How does a small protein hold on to a long, oily surface with charges along its rim? That is the problem posed by this target, an ESX-1 secretion-associated protein from Pseudonocardiaceae. Its helices present aliphatic and aromatic side chains, and a partner has to cover them without stranding polar groups away from water. The structures below are computed, and every effect on binding is likewise a prediction rather than a measurement.

Target sequence: MANFSADPRAMEVIAEGYSSIAAKMYQICELGQDRVDLLLEACGDDEMGEEIKGNLHAPAAKIEGAFTSISTVVENQTNVTKGMAAQLAAAESANVVNVHKGLKR

Starting binder: MKKKKKKKILKKLIKNVKLLASDLEDIIKDIDSNEDLRPIRAYFRAALYALYKFIKAIKEEEKEKKDE

Backbone model:
């Protein structure tokens, strides 16, 4: 963490990587906003469709939980990485200003 | 009612799940190609595994309804 925190540009590259994944996840999540319901729409609303949905409910719920988990972890990693990059960039700018004014660290 | 109607429903459902799995596989390839993103890799693989298990559950549902 300490060596990594010395280079805000490296943190920005990592944050861009997470942001790219988040954008792709958004497309998947938007297309399957309620992934369980959207996947099960093929079953229809008649008695046969409702029976199939009931039998598949448990594995479908696991899909929803897993997609929630990946959306959450990507968002958290993106936010943490961007926050650290911003803090490092702010500290770097303050150091440059102080050097130019003749102030010592 | 008809075994054909149920079979068509289940095959359409498998197709939908496979399309979602394909999208996720493409994202996993991007994650795998970037070592900086390694911390999220297992989460995405777990999600893909859940989709494969769902496909397996659909196929088992197709078998049970065929025998009825």
């Amino acid at each position: 963490m300490a060596n990594f925190s010395a280079d805000p540009r490296a943190m920005e590259v990592i944050a861009e990587g997470y942001s790219s994944i988040a954008a792709k996840m958004y497309q998947i999540c938007e297309l399957g906003q309620d992934r369980v319901d959207l996947l099960l729409e093929a079953c229809g609303d008649d008695e046969m469709g409702e029976e199939i949905k009931g039998n598949l409910h448990a594995p479908a719920a696991k899909i929803e939980g897993a997609f929630t988990s990946i959306s959450t972890v990507v968002e958290n990693q993106t936010n943490v990485t961007k926050g650290m990059a911003a803090q490092l960039a702010a500290a770097e700018s303050a150091n440059v200003v102080n050097v130019h004014k003749g102030l010592k660290r | 009612m008809k075994k054909k109607k149920k079979k068509k429903i289940l095959k359409k459902l498998i197709k939908n799940v496979k399309l979602l799995a394909s999208d996720l596989e493409d994202i996993i390839k991007d994650i795998d190609s970037n070592e900086d993103l390694r911390p999220i890799r297992a989460y995405f693989r777990a999600a893909l595994y859940a989709l494969y298990k769902f496909i397996k559950a659909i196929k088992e549902e197709e078998k049970e309804k065929k025998d009825e």

The binder has 68 residues and lays two helices along the site. Each variant is made from, and compared with, the best design so far, called the reference.

## Variant 1: I40V/L51Y

For the binder carrying I40V/L51Y, predicted association is strongly disfavored relative to the reference. Both changes lie in helix 2. Valine, a carbon shorter than isoleucine, keeps target Y18 and V73 but trades I21 for V74. Tyrosine meets target I63 and F67 as leucine does, bringing bulk and a hydroxyl to a nonpolar patch. Either change could be responsible, and neither is kept.

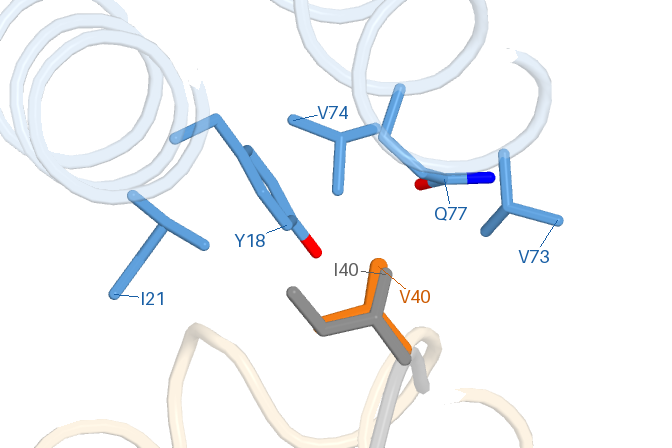
I40V beside target Y18, I21, V73 and V74, with the old side chain gray, the new one orange and target residues blue. Here and below, any dashes link polar atoms that lie close in one sampled model; the text counts only contacts that most of the models share.

## Variant 2: K6G

If K6G is introduced, the predicted verdict is impairment. This helix 1 lysine lies against target M48 and I52, which glycine hardly reaches. Lysine's hydrocarbon stem probably supplies useful packing, and glycine may also loosen the helix.

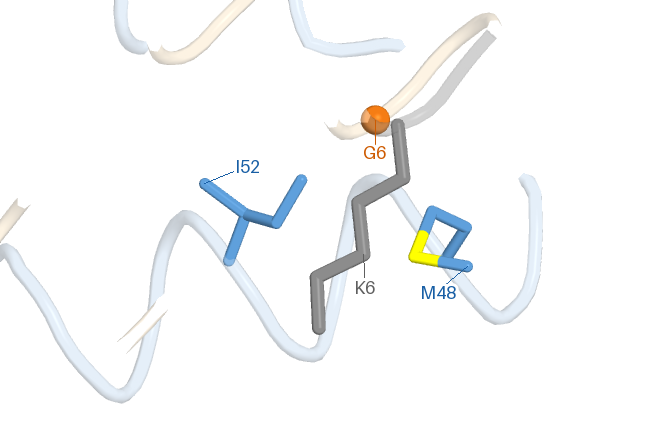
K6G with target M48 and I52.

## Variant 3: M1W/K12I

In the model, M1W/K12I seems highly unfavorable to binding. Neither residue at binder position 1 settles on the target. In helix 1, K12 touches target A42, whereas isoleucine touches L39. Elsewhere, binder E61 comes near the like charge of target E51, but these shifts do not readily explain so large a loss.

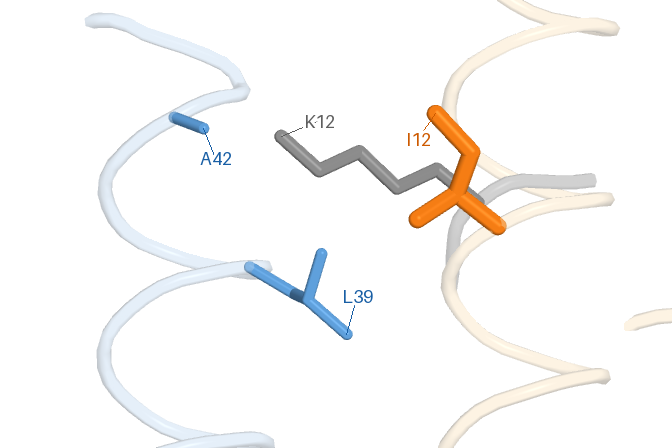
K12I with target L39 and A42.

## Variant 4: N16V/L20M

The expected effect of N16V/L20M is stronger binding. In helix 1, N16 only grazes target L39 and A42, while valine rests against R35. Methionine at position 20 keeps target F67 and exchanges L39 for I28 and G32; its flexible chain may suit the space beside that glycine. Binder K6 also gains a salt bridge to target D46 and a hydrogen bond to the backbone of C43. The credit cannot be divided, and both changes enter the reference.

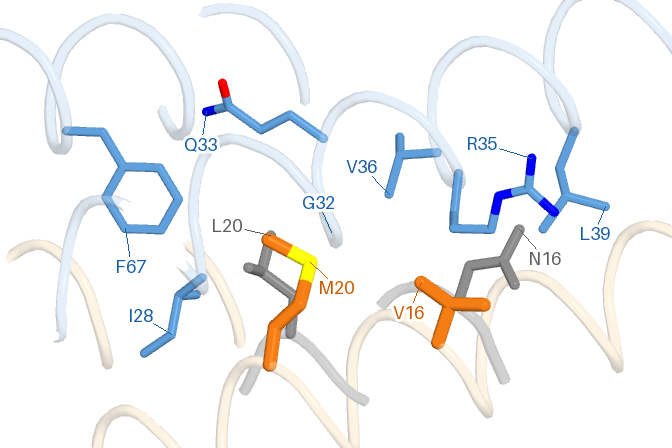
N16V and L20M among target I28, G32, R35, L39 and F67.

## Variant 5: A50H

The computed outcome for A50H, compared with the new reference, is a gain. Alanine in helix 2 reaches only target I63, while histidine also lies against K62. The ring plausibly covers more of the rim while remaining polar enough to face water. H50 is carried forward.

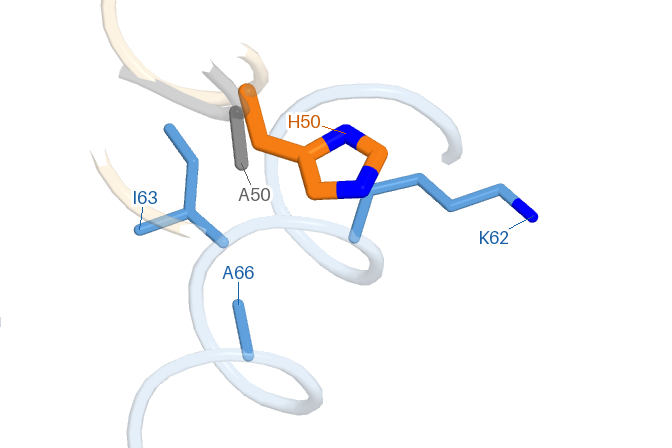
A50H with target K62, I63 and A66.

## Variant 6: L37M/I40N

Introduced into this binder, L37M/I40N is a major predicted setback. Near the start of helix 2, methionine loses leucine's contact with target G17, and asparagine gives up target Y18 and V74, retaining V73. An amide is probably a poor substitute for hydrocarbon here, though the two effects are not separated.

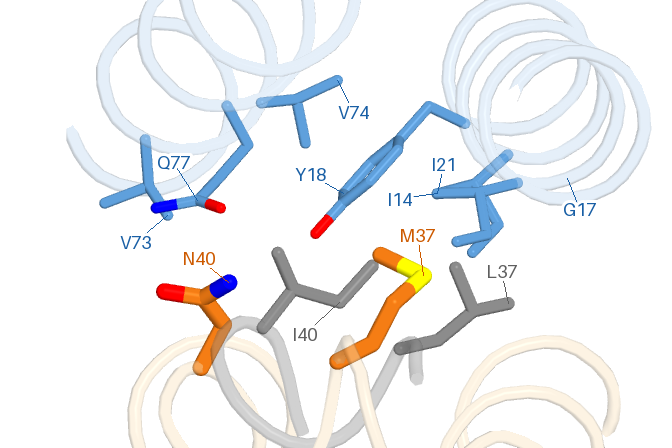
L37M and I40N near target G17, Y18, I21, V73 and V74.

## Variant 7: F54W

With F54W, modelled association is disfavored relative to the reference. The helix 2 phenylalanine sits among target V36, L56, P59, A60 and I63. Tryptophan keeps all but L56, suggesting that the larger ring fits this hollow less well.

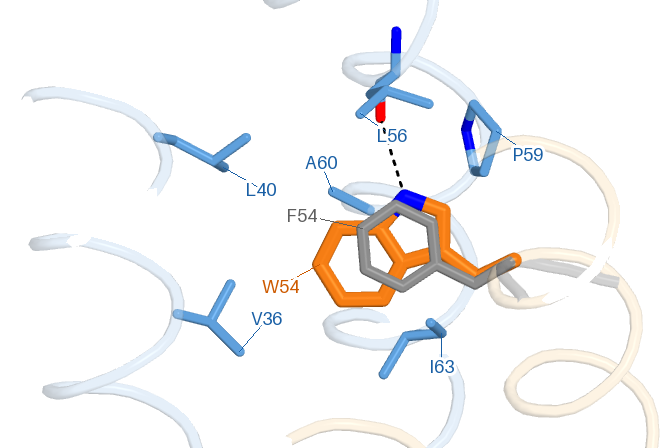
F54W amid target V36, L56, P59, A60 and I63.

## Variant 8: E68Q

If E68Q is introduced, binding is predicted to stay about the same. The binder's last residue has no lasting target contact as either acid or amide. The salt bridge from binder K2 to target D46 disappears at no evident cost, and the reference stands.

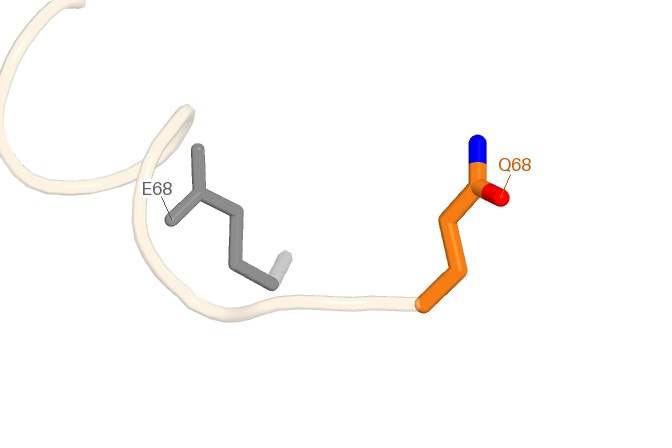
E68Q, with the old binder laid onto the new pose and no target residue near enough to draw.

## Variant 9: K2Y

K2Y appears inconsequential for predicted binding. Tyrosine at the start of helix 1 gives up the salt bridge to target D46 and finds no replacement. An exposed ion pair often contributes little, since water solvates both partners well. K2 stays.

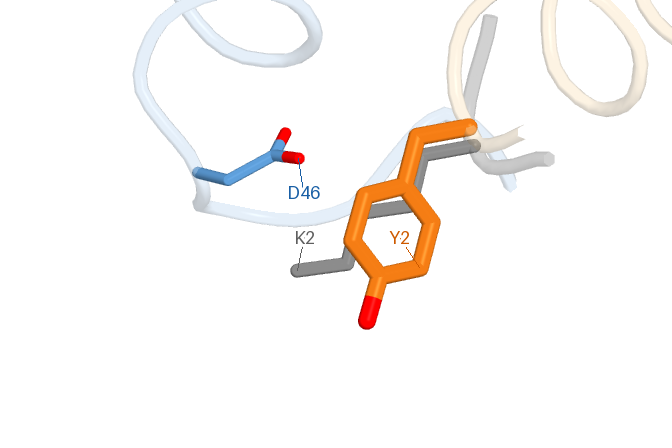
K2Y with target D46.

## Variant 10: I40M

The expected effect of I40M is much weaker binding. Methionine touches the same target residues as isoleucine, Y18, V73 and V74, although binder Y43 loses target S69. The contacts alone hardly explain the size of the loss. Since this change comes by itself, it suggests that position 40 needs isoleucine's compact, branched shape as well as its hydrophobicity.

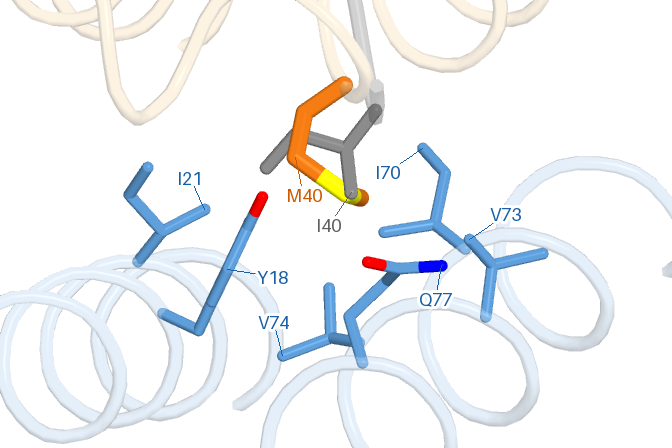
I40M against target Y18, V73 and V74.

## Variant 11: K65F

Compared with the reference, the computed outcome for K65F is a wash. Late in helix 2, lysine and phenylalanine both lean on target M48 and I52. The ring apparently offers no more than lysine's stem, and it is not adopted.

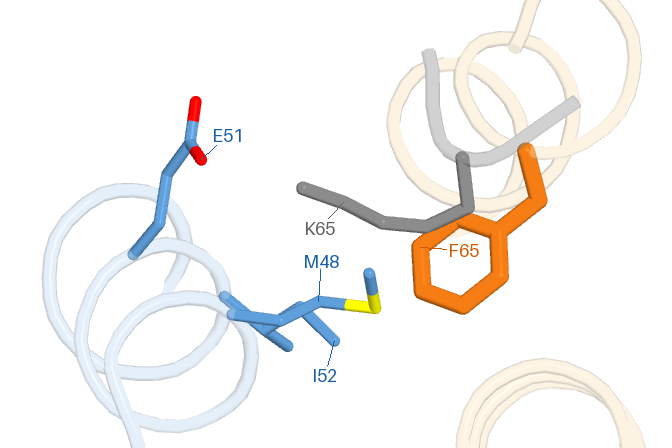
K65F with target M48, E51 and I52.

## Variant 12: I40L/L51D

In this binder, I40L/L51D is a severe setback for modelled binding. Leucine at position 40 trades target V73 for I21. Aspartate at position 51 loses target F67 and scarcely reaches I63. A carboxylate is costly to remove from water, which makes it a plausible culprit, but the altered branching at position 40 may also matter.

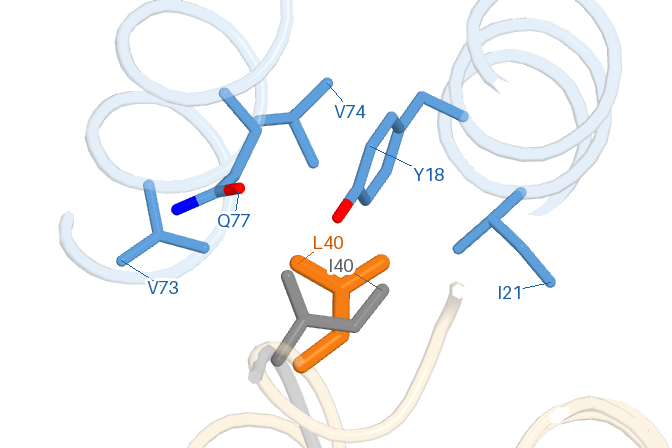
I40L with target Y18, I21, V73 and V74.

## Variant 13: K2G/F44I

For the binder carrying K2G/F44I, predicted association is disfavored. In helix 2, F44 spans target I21, M25, I70 and V74, while isoleucine reaches only I70. Glycine removes the salt bridge from position 2 to target D46. Because K2Y loses that bridge harmlessly, the missing ring is the likelier cause, though glycine could have its own cost.

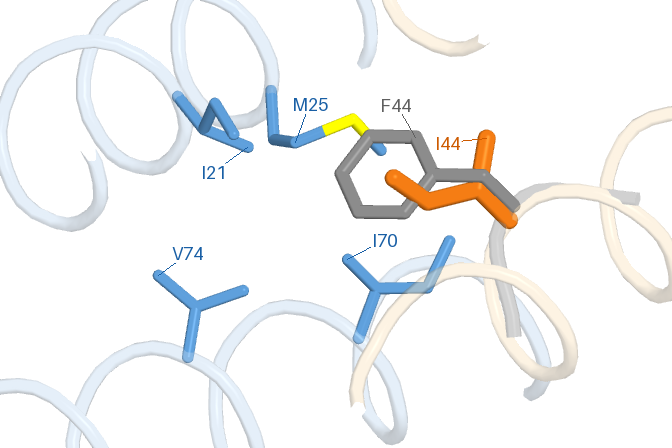
F44I among target I21, M25, I70 and V74.

## Variant 14: L10F

With L10F, the computed verdict is essentially no change. Either side chain rests on target I52 from helix 1. Nearby, binder M1 gains contacts with target C43, D46 and M48, while binder K2 and K6 lose D46 and M48 respectively. These shifts may offset one another, and L10 is retained.

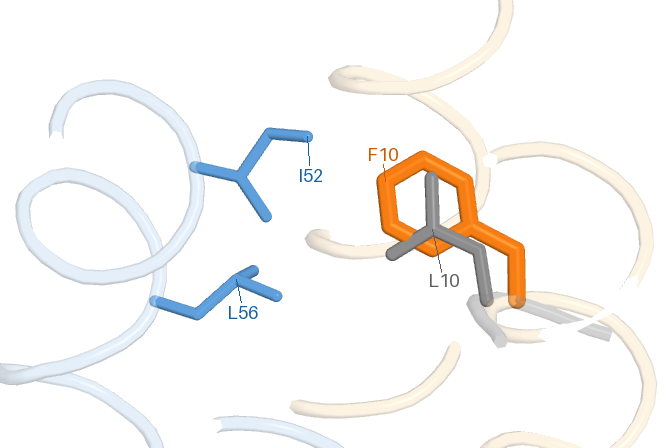
L10F with target I52 and L56.

## Variant 15: K6F/I40E

Placed in the reference, K6F/I40E seems very unfavorable to predicted binding. Phenylalanine still covers target M48, G49 and I52, but cannot make lysine's salt bridge to D46 or hydrogen bond to the C43 backbone. Glutamate loses target Y18 and V74 and puts charge beside V73. Each change plausibly mismatches its surroundings.

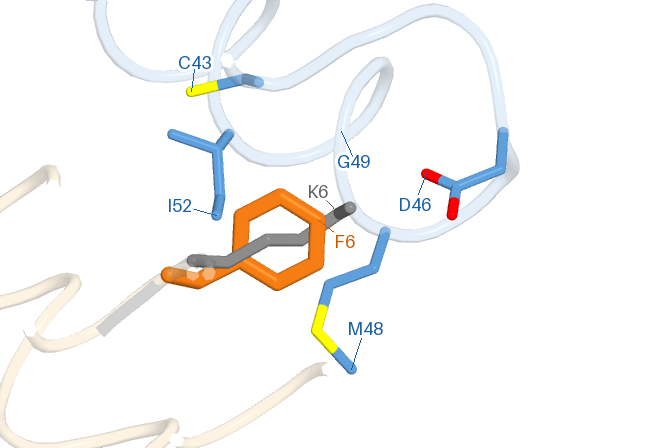
K6F with target C43, D46, M48, G49 and I52.

## Variant 16: P39Y/I40W

The expected effect of P39Y/I40W is weaker binding. The helix 2 proline only brushes target Y18 and Q77, and tyrosine finds no stable partner. Tryptophan adds target I21 and Q77 to isoleucine's contacts, but binder D36 loses its packing against target I14 and its backbone hydrogen bond to Y18. The large ring may gain surface at a neighbor's expense, although replacing proline could also shift the helix.

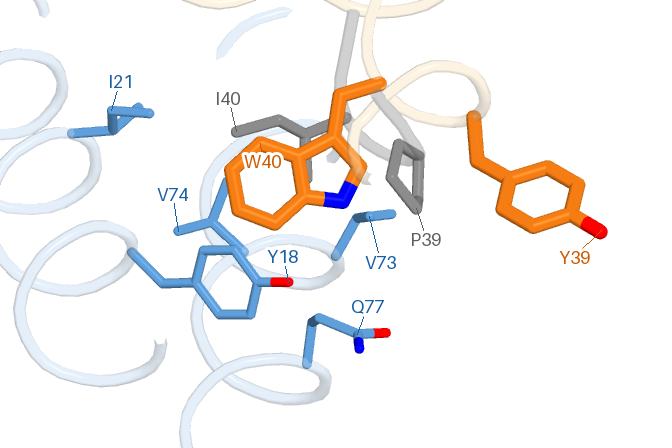
P39Y and I40W with target Y18, I21, V73, V74 and Q77.

## Variant 17: L37Q

Against the reference, the predicted outcome for L37Q is a loss. Glutamine stays on target Y18 and I21 but leaves G17, as methionine does in variant 6. Leucine's forked, nonpolar tip probably covers the surface at this glycine better.

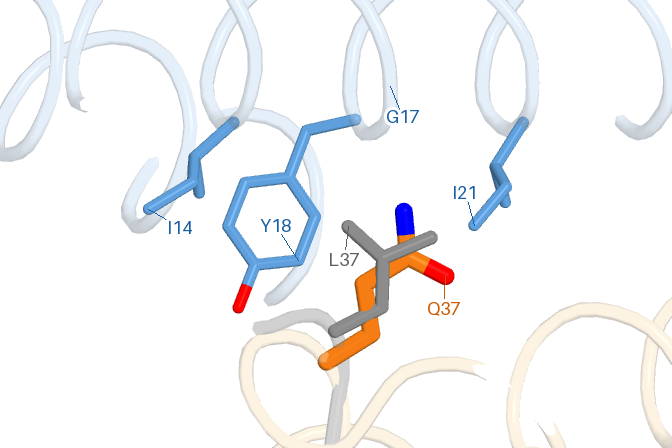
L37Q with target I14, G17, Y18 and I21.

## Variant 18: M20K

Introduced here, M20K is a setback for computed binding. Methionine nestles against target I28, G32 and F67, whereas lysine loses F67 and only skims I28, G32 and their neighbors. The chains are similar in length, so the likely difficulty is a charged tip that prefers water.

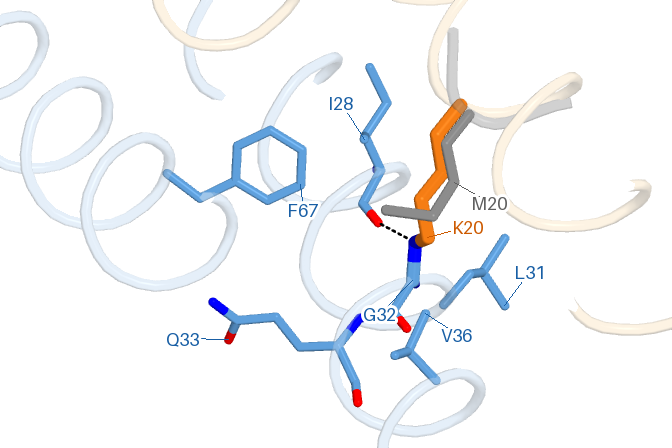
M20K near target I28, L31, G32, Q33, V36 and F67.

## Variant 19: K6R/L13V

For the binder carrying K6R/L13V, modelled association is strongly disfavored. Arginine preserves the charge but keeps only target I52, losing the links to C43, D46, M48 and G49. Further along helix 1, valine retains target L39 but loses V36 and L40. Both changes look conservative, yet both thin the interface, and their costs cannot be separated.

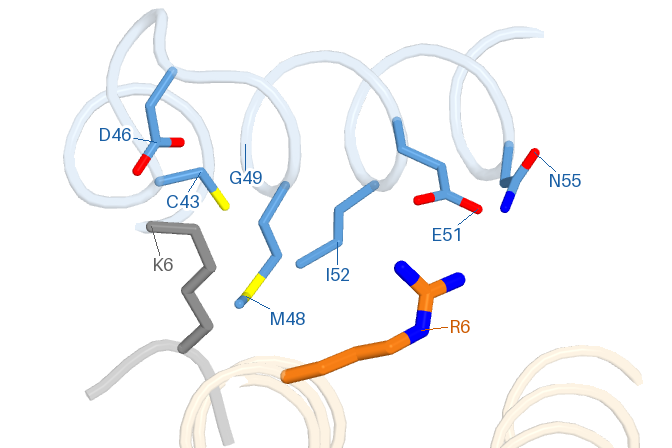
K6R with target C43, D46, M48, G49 and I52.

## What the target wants

The best design carries N16V/L20M/A50H and is predicted to bind far better than the starting binder.

Final sequence: MKKKKKKKILKKLIKVVKLMASDLEDIIKDIDSNEDLRPIRAYFRAALYHLYKFIKAIKEEEKEKKDE

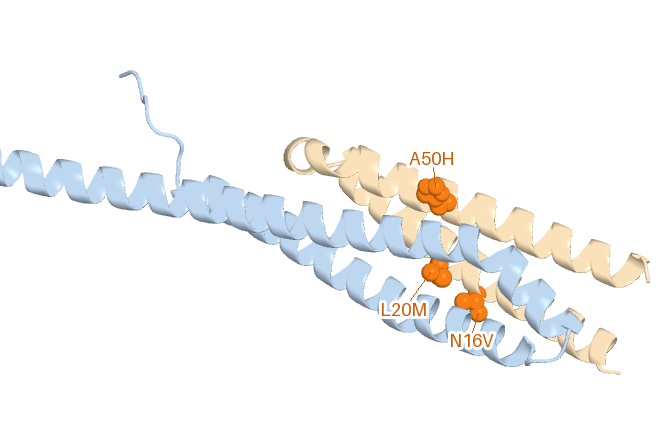
The final complex, with the target pale blue, the binder pale orange and the side chains changed by N16V/L20M/A50H as orange spheres.

The predictions favor a closely fitted hydrophobic face on helix 2, built from binder L37, I40, F44, L51 and F54. Single changes support leucine at 37, isoleucine at 40 and phenylalanine at 54, while the evidence for F44 and L51 comes from paired changes. Every variant replacing I40 fares worse, though only I40M isolates that position. At the rim, histidine is favored over alanine at binder position 50.

On helix 1, the predictions favor V16 together with M20, and probably leucine's reach at 13. Lysine suits position 6, where it combines nonpolar packing with polar bonds to target C43 and D46. Binder positions 2, 10, 65 and 68 tolerate the single changes tried, without benefit. The predictions argue against putting charges or amides on the hydrophobic face, trimming side chains that span several target residues, and assuming that a larger or chemically similar residue will fit as well.